# A two-helix minibinder against a Bacillus nucleotidyltransferase domain protein

The binder covered a largely helical surface of a nucleotidyltransferase domain-containing protein from an unclassified Bacillus, where leucine, isoleucine and proline side chains lay among glutamines and charged residues.

Target sequence: MHSLMSDFKRPWYIAGGWAVDLYLGYVSREHKDIEIVVFREDQTFLKDYLGKWDIDKVEDRELKSWGREFLHLPVHELHASNKKSGDKFEILLNETEGLEWVYRRDLRVKMPLTEAGSFTPSGLPYLSPLIVLLYKSKHIRPKDQQDFLIIYDKLSSKQKNWLSNALVLQDPEHLWLEKLREQ

Starting binder, 66 residues: MSRPTAAELRRAIRAVEAELQAALRESARSGRPDPELAARIARLRLELDRLISEHKEARRRERRQQ

Computed backbone of the complex, before any changes:
Amino acid sequence: MHSLMSDFKRPWYIAGGWAVDLYLGYVSREHKDIEIVVFREDQTFLKDYLGKWDIDKVEDRELKSWGREFLHLPVHELHASNKKSGDKFEILLNETEGLEWVYRRDLRVKMPLTEAGSFTPSGLPYLSPLIVLLYKSKHIRPKDQQDFLIIYDKLSSKQKNWLSNALVLQDPEHLWLEKLREQ
Amino acid sequence: MSRPTAAELRRAIRAVEAELQAALRESARSGRPDPELAARIARLRLELDRLISEHKEARRRERRQQ
């Protein structure tokens, strides 16, 4: 993934379960899927950059070929595949407003773009664990619960408050709220 | 037989979470493979999956009764 995207000139981030491990600095569990984030406004740069790849969009719960149209919400999930190498990955189009990352499911939830991602010591960009957990919070799977508990131990009080405030807007009875409010 | 309430399931989830978090902290401290610890983590994840599913269903039932 790093070598494929190393020449991409717009912001991008490793997302999902791999972003959790990049934040931790070690492999915490097995991961099968590769997901990246690219901002919606940069989709044409992405399309040109991946010109040799087959890219499908998820629209109305179906995979459809991404042609030349500019993608708008609710379309946000893309599947890229390369027939020669057999490589596959997912692309999640994320939203911005000015200098802020904005949560597509609730526009009241925002984060400064300078905080939306970080870099490993080797320069690999990954999505903020807060954003990763926010997306996982919608439909918690067992691996998502593990990711939450591991990340929880490394979050500052400010980060815990950010996530707690975001989750309360989604579900005031969200399962993670009690843990986030300890201490 | 009555089914557990959402509140009861939340408490059960918290108990299993505490066990899972302790196991995850032990795994992080060790830094090397431990098959018994890995098996325990896997079992706790499966128990959480079951409890979370039951909690969702209990919330649906309780909302319908309002």

All structures and binding outcomes here were computed, not measured. Each mutant was made from the working design, the best binder so far, and compared with it. Mutations are always in the binder, and residues numbered above 100 belong to the target.

## The face around target Gln145 and Leu149

For p.Arg10Gln + p.Gln21Met + p.Ile52Met versus the starting binder, the predicted advantage went to the starting binder. Arg10 and Ile52 had rested on Leu175, while Gln21 had hydrogen-bonded to Asp153 and Lys179. Methionine cannot replace those bonds, but the mutant had no reliable pose, and no single mutation could be blamed.

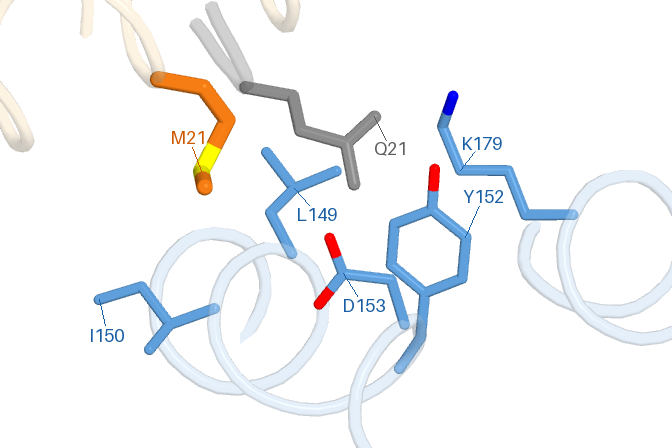
Close-up of p.Gln21Met near Leu149, Asp153 and Lys179, with the old side chain gray, the new one orange and target residues blue. Here and below, any dashes link polar atoms that lie close in one sampled model; the text follows the consensus of the predictions, so the two can differ.

Introduced into the working design, p.Glu17Ser + p.Ser27Asp produced a large predicted gain and was carried forward. Ser17 kept glutamate's hydrogen bond to Gln145 but packed against Leu149 instead, while position 27 made no lasting contact either way. Arg10 gained a salt bridge to Glu173, and Arg14 lost one to Glu182. A small, neutral residue may suit this spot beside a leucine, though neither mutation was tested alone.

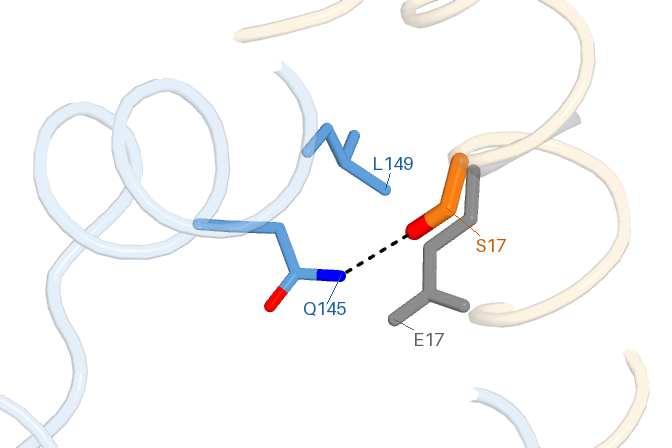
Close-up of p.Glu17Ser with Gln145 and Leu149.

The model said p.Leu24Asp greatly weakened the interface. Leu24 had lain against Gln146 and Ile150, and with aspartate the binder could not be placed confidently. A short, charged side chain probably could not replace that nonpolar packing.

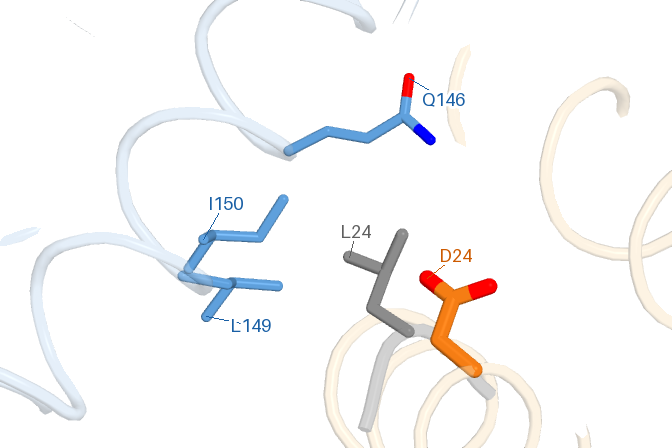
Close-up of p.Leu24Asp with Gln146, Leu149 and Ile150.

## The Ile140 to Gln146 stretch and its neighbours

The call for p.Ile52Leu was that predicted binding rose sharply, and this became the working design. Ile52 had by now only grazed Ile140 and Leu175, whereas Leu52 settled against Ile140, Arg141 and Pro142, although Arg10 lost its salt bridge to Glu173. Leucine branches one carbon farther from the backbone than isoleucine, which likely put its bulk within reach of this patch.

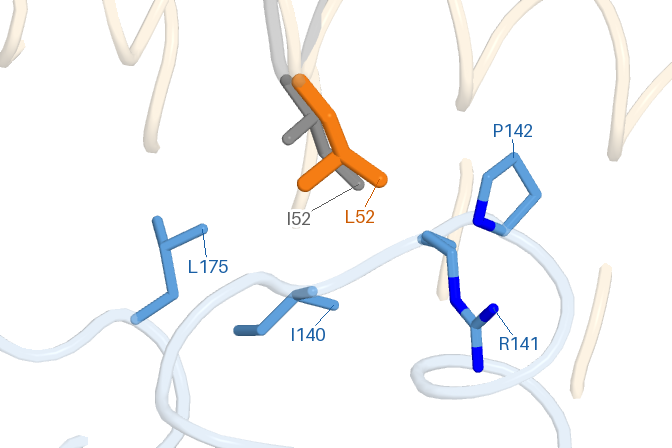
Close-up of p.Ile52Leu with Ile140, Arg141, Pro142 and Leu175.

Mutant p.Arg45Pro + p.Leu52Ala + p.His55Tyr was predicted to be strongly affinity-lowering and had no trustworthy pose. Arg45 had lain along Pro142 and Lys143 and hydrogen-bonded to Gln146, while His55 had touched Leu175. Proline may have distorted the second helix, and alanine lacks the reach of Leu52, but the effects could not be separated.

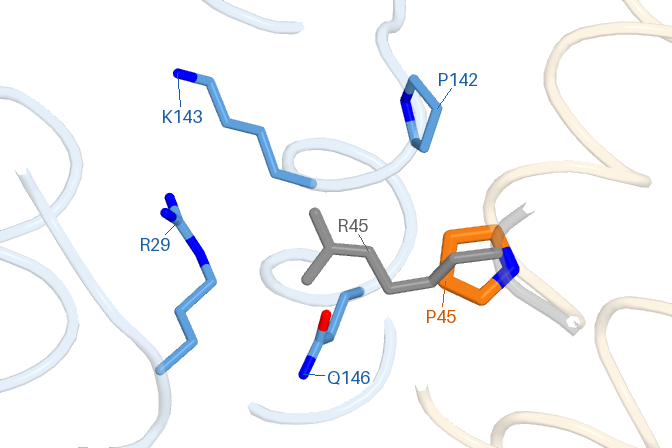
Close-up of p.Arg45Pro with Pro142, Lys143 and Gln146.

What p.Leu24Met did was greatly reduce predicted binding. Methionine kept leucine's contacts with Gln146 and Ile150 and added Leu149, so the contacts did not explain the loss. Together with the aspartate result, this suggested that leucine's shape mattered as well as its hydrophobicity.

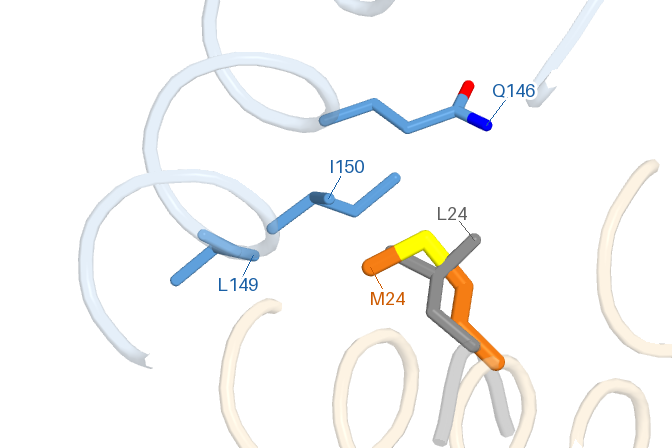
Close-up of p.Leu24Met with Gln146, Leu149 and Ile150.

## The edges around target Leu175 and Asp153

Comparing p.Arg10Pro + p.Arg14Met with the working design, the prediction strongly favored the working design. Pro10 still touched Leu175, but Met14 traded the salt bridge to Glu178 for packing on Leu175 and Trp176. Farther along, Leu20 and Gln21 came away from Leu149. The lost charge, a proline in the first helix, or both may have unsettled the fit.

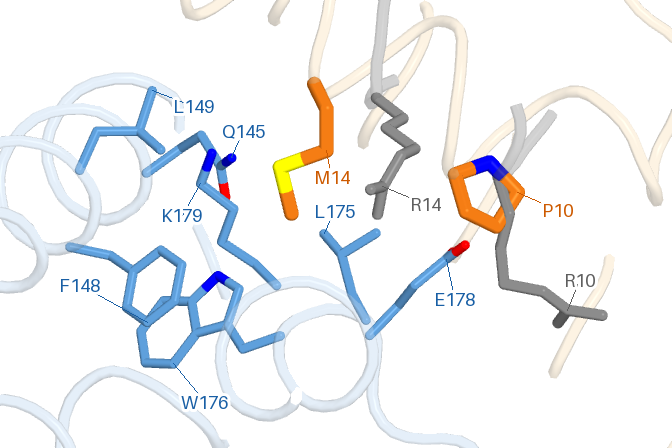
Close-up of p.Arg10Pro + p.Arg14Met with Leu149, Leu175, Trp176 and Glu178.

In the working design, p.Arg45Asp + p.His55Trp + p.Arg59Lys caused a large predicted loss. The binder adopted a different pose, in which Asp45 paired with Arg141 and no longer bonded to Gln146, and Trp55 had no stable contact. Lys59 lay against the target's Leu63, without arginine's salt bridges to Asp171 and Glu173. The new ion pair apparently did not make up for those losses.

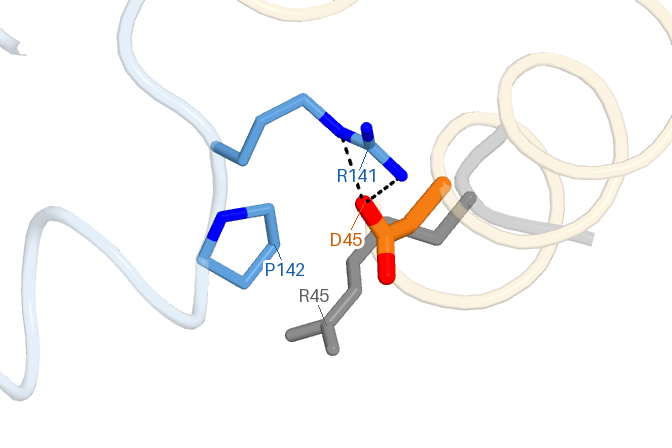
Close-up of p.Arg45Asp with Arg141 and Pro142, the old binder laid onto the new pose.

According to the model, p.Gln21Phe + p.Arg59Asp + p.Arg63Trp badly weakened the interface, leaving no dependable pose. Phenylalanine could not reproduce the hydrogen bonds from Gln21 to Asp153, Lys179 and the Leu149 backbone. Aspartate at 59 might have been repelled by arginine's acidic partners, while binder Arg63 had only brushed Asp171.

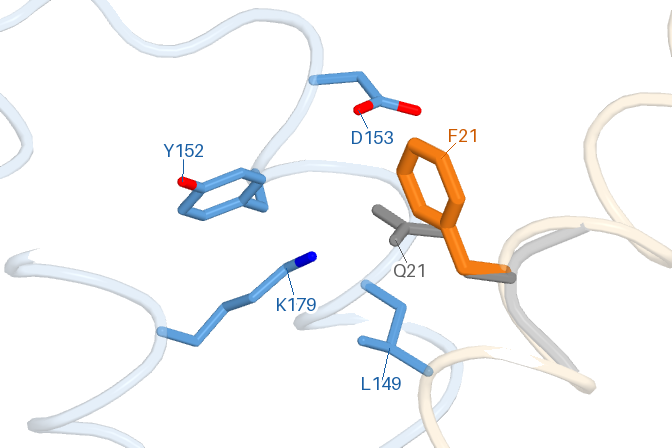
Close-up of p.Gln21Phe with Leu149, Asp153 and Lys179, the mutant laid onto the earlier pose.

For p.Arg14Lys + p.Leu48Ala, the computed verdict was that binding fell steeply. Lys14 preserved the salt bridge to Glu178, but Ala48 lost leucine's contact with Gln145. Leu52 also slipped off Arg141 and Pro142, and Arg45 off Lys143. Leu48 may therefore have helped seat its helix, although the lysine could have contributed to the loss.

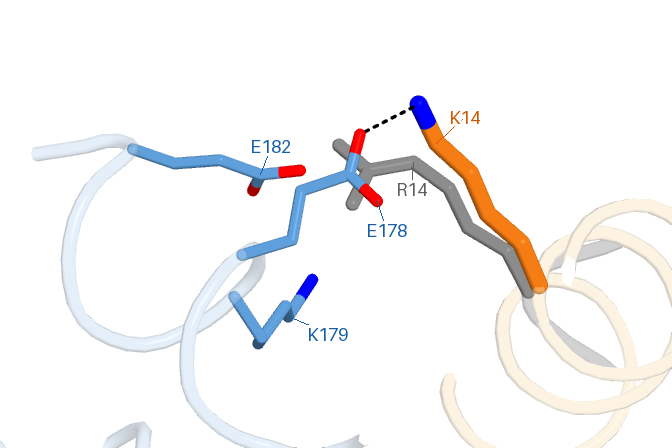
Close-up of p.Arg14Lys with Glu178, Lys179 and Glu182.

Mutant p.Arg25Ala + p.Arg63Gln was classed as strongly affinity-lowering in the prediction. Ala25 gave up the salt bridge to Asp153, and Gln63 lost a marginal touch on Asp171. The salt bridge seemed the likelier cause, though both mutations removed positive charge near acidic target residues.

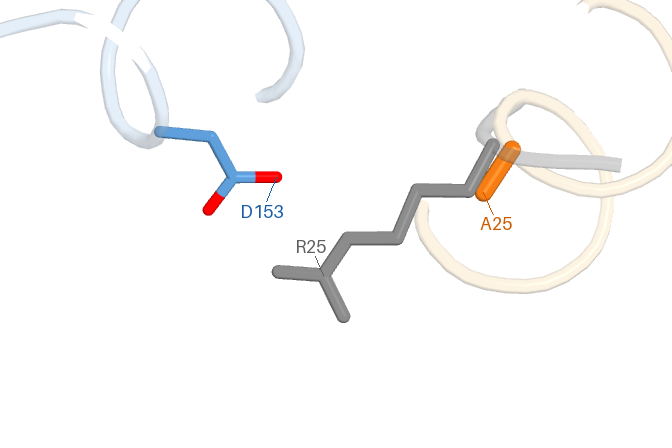
Close-up of p.Arg25Ala with Asp153.

The modelled effect of p.Gln21Trp was a severe reduction in binding, with no convincing pose. Glutamine had packed on Leu149 while bonding to its backbone, Asp153 and Lys179. The large indole ring probably could not fit there and satisfy those polar partners.

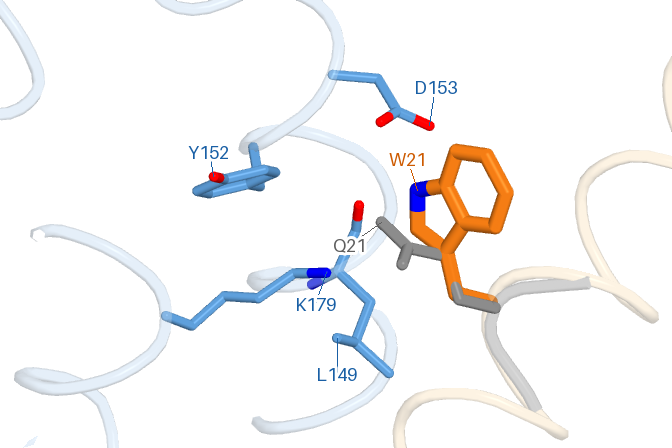
Close-up of p.Gln21Trp with Leu149, Asp153 and Lys179, the mutant laid onto the earlier pose.

## Across both binder helices

Between p.Arg14Lys + p.Leu48Glu and the working design, the working design held a large predicted advantage. The mutant could not be reliably positioned. Since Lys14 had earlier kept the bridge to Glu178, suspicion fell on the charge replacing leucine against Gln145, without clearing lysine.

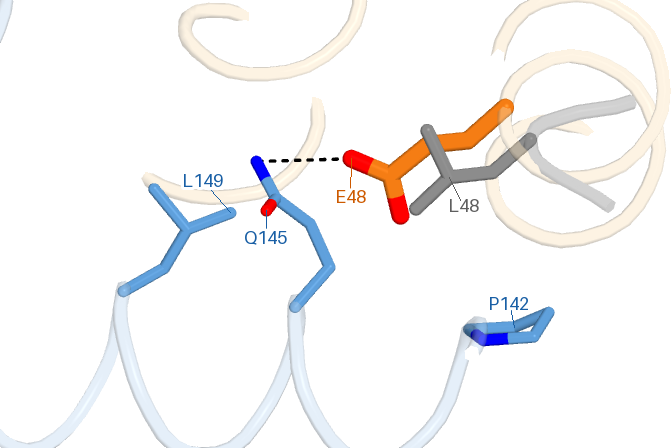
Close-up of p.Leu48Glu with Pro142, Gln145 and Leu149.

Introduced alone, p.His55Tyr produced essentially no change in predicted binding and was not kept. Tyrosine lay against Leu175 as histidine had, suggesting that either ring could cover this leucine.

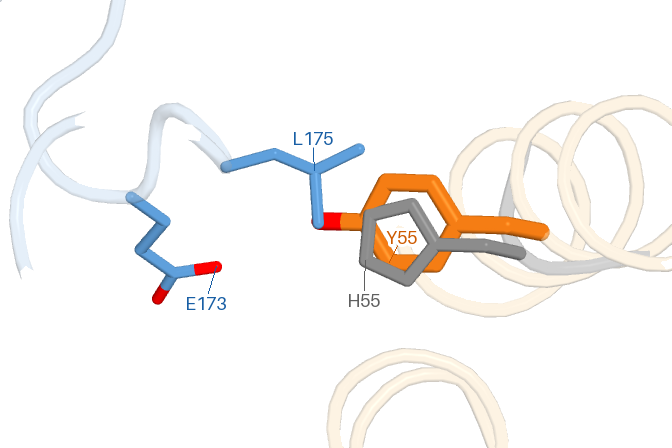
Close-up of p.His55Tyr with Glu173 and Leu175.

The model indicated that p.Leu24Ala + p.Arg25Asn weakened the interface considerably. Ala24 lost Ile150 and scarcely reached Gln146, and Asn25 did not replace the salt bridge to Asp153. Ser17 and Leu20 also shifted off Leu149, and Gln21 lost its bond to Lys179. Shortening both side chains seemingly loosened this part of the helix.

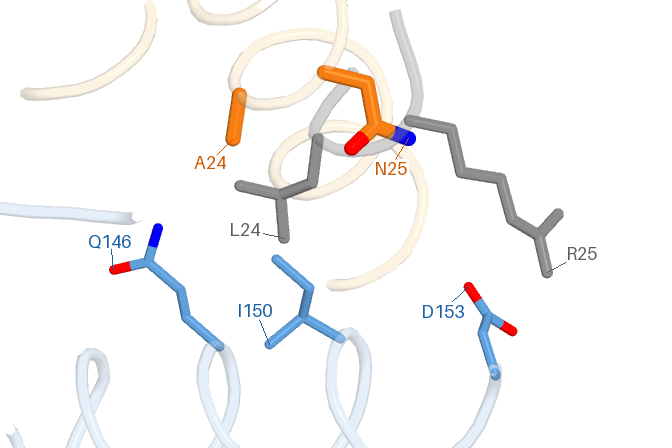
Close-up of p.Leu24Ala + p.Arg25Asn with Gln146, Ile150 and Asp153.

The call for p.Leu48Ser + p.Lys56His was that predicted binding dropped far, and the pose was uncertain. Lys56 had hardly touched His139, so losing leucine's packing on Gln145 was the more plausible cause, as with the other replacements at 48.

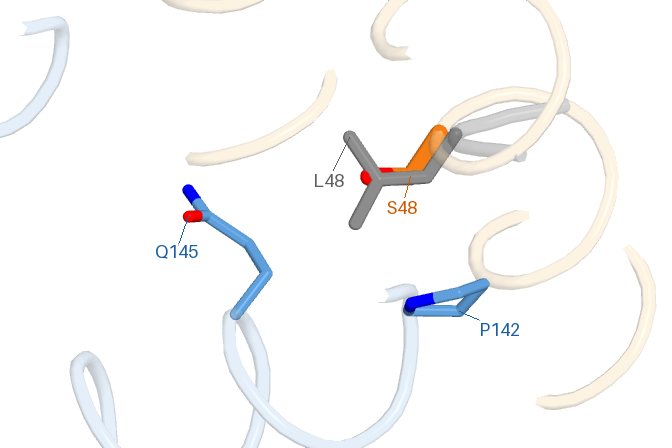
Close-up of p.Leu48Ser with Pro142 and Gln145.

Mutant p.Gln21His + p.Asp49Asn + p.His55Tyr was predicted to be affinity-enhancing and became the working design. His21 kept the hydrogen bonds to Asp153 and the Leu149 backbone, lost the one to Lys179, and added packing on Asp153. Asn49 and Tyr55 retained their predecessors' contacts with Pro142 and Leu175. Nearby, Leu24 gained Leu149 as Ser17 lost it, and Arg10 bonded to the Glu173 backbone. Tyr55 had been neutral alone, which pointed to the compact polar ring at 21 or the removal of charge at 49, without distinguishing them.

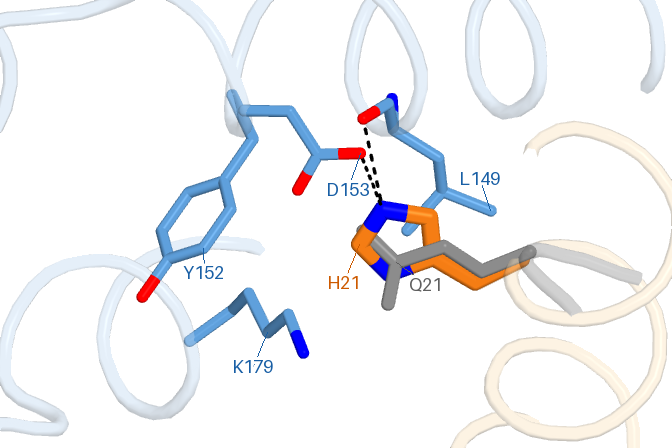
Close-up of p.Gln21His with Leu149, Tyr152, Asp153 and Lys179.

## The whole interface

The best design overall carried p.Glu17Ser + p.Gln21His + p.Ser27Asp + p.Asp49Asn + p.Ile52Leu + p.His55Tyr. It had a confidently modelled interface and was predicted to bind far better than the starting binder.

Final binder: MSRPTAAELRRAIRAVSAELHAALREDARSGRPDPELAARIARLRLELNRLLSEYKEARRRERRQQ

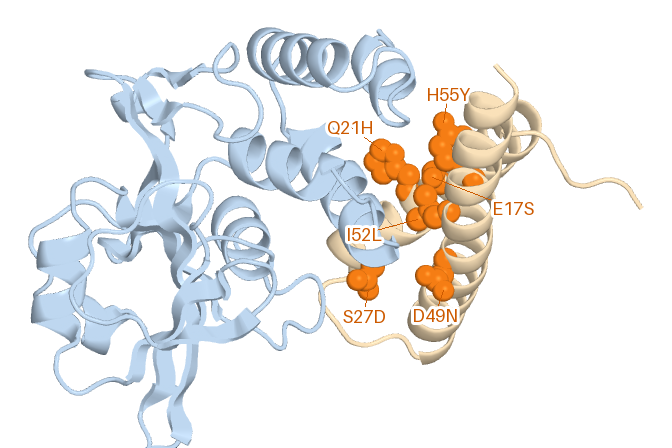
The final complex, with the target pale blue, the binder pale orange and side chains that differ from the start as orange spheres.

The predictions favored leucine at three binder positions: 24 against Gln146, Leu149 and Ile150, 48 against Pro142 and Gln145, and 52 against Ile140 through Pro142. Even methionine at 24 or isoleucine at 52 fared much worse. They also favored compact hydrogen-bonding residues, with serine at 17 facing Gln145 and histidine or glutamine at 21 facing Asp153, and accepted histidine or tyrosine at 55 over Leu175.

Around that packing, the favored designs kept arginines at 14, 25 and 59 for the acidic Glu178, Asp153 and Asp171/Glu173, at 45 for Gln146, and at 10 beside Glu173 and Leu175, though none was changed alone. The predictions argued against small or charged replacements for the leucines, large or nonpolar residues at 21, prolines within the helices, and loss of positive charge opposite the target's acidic residues.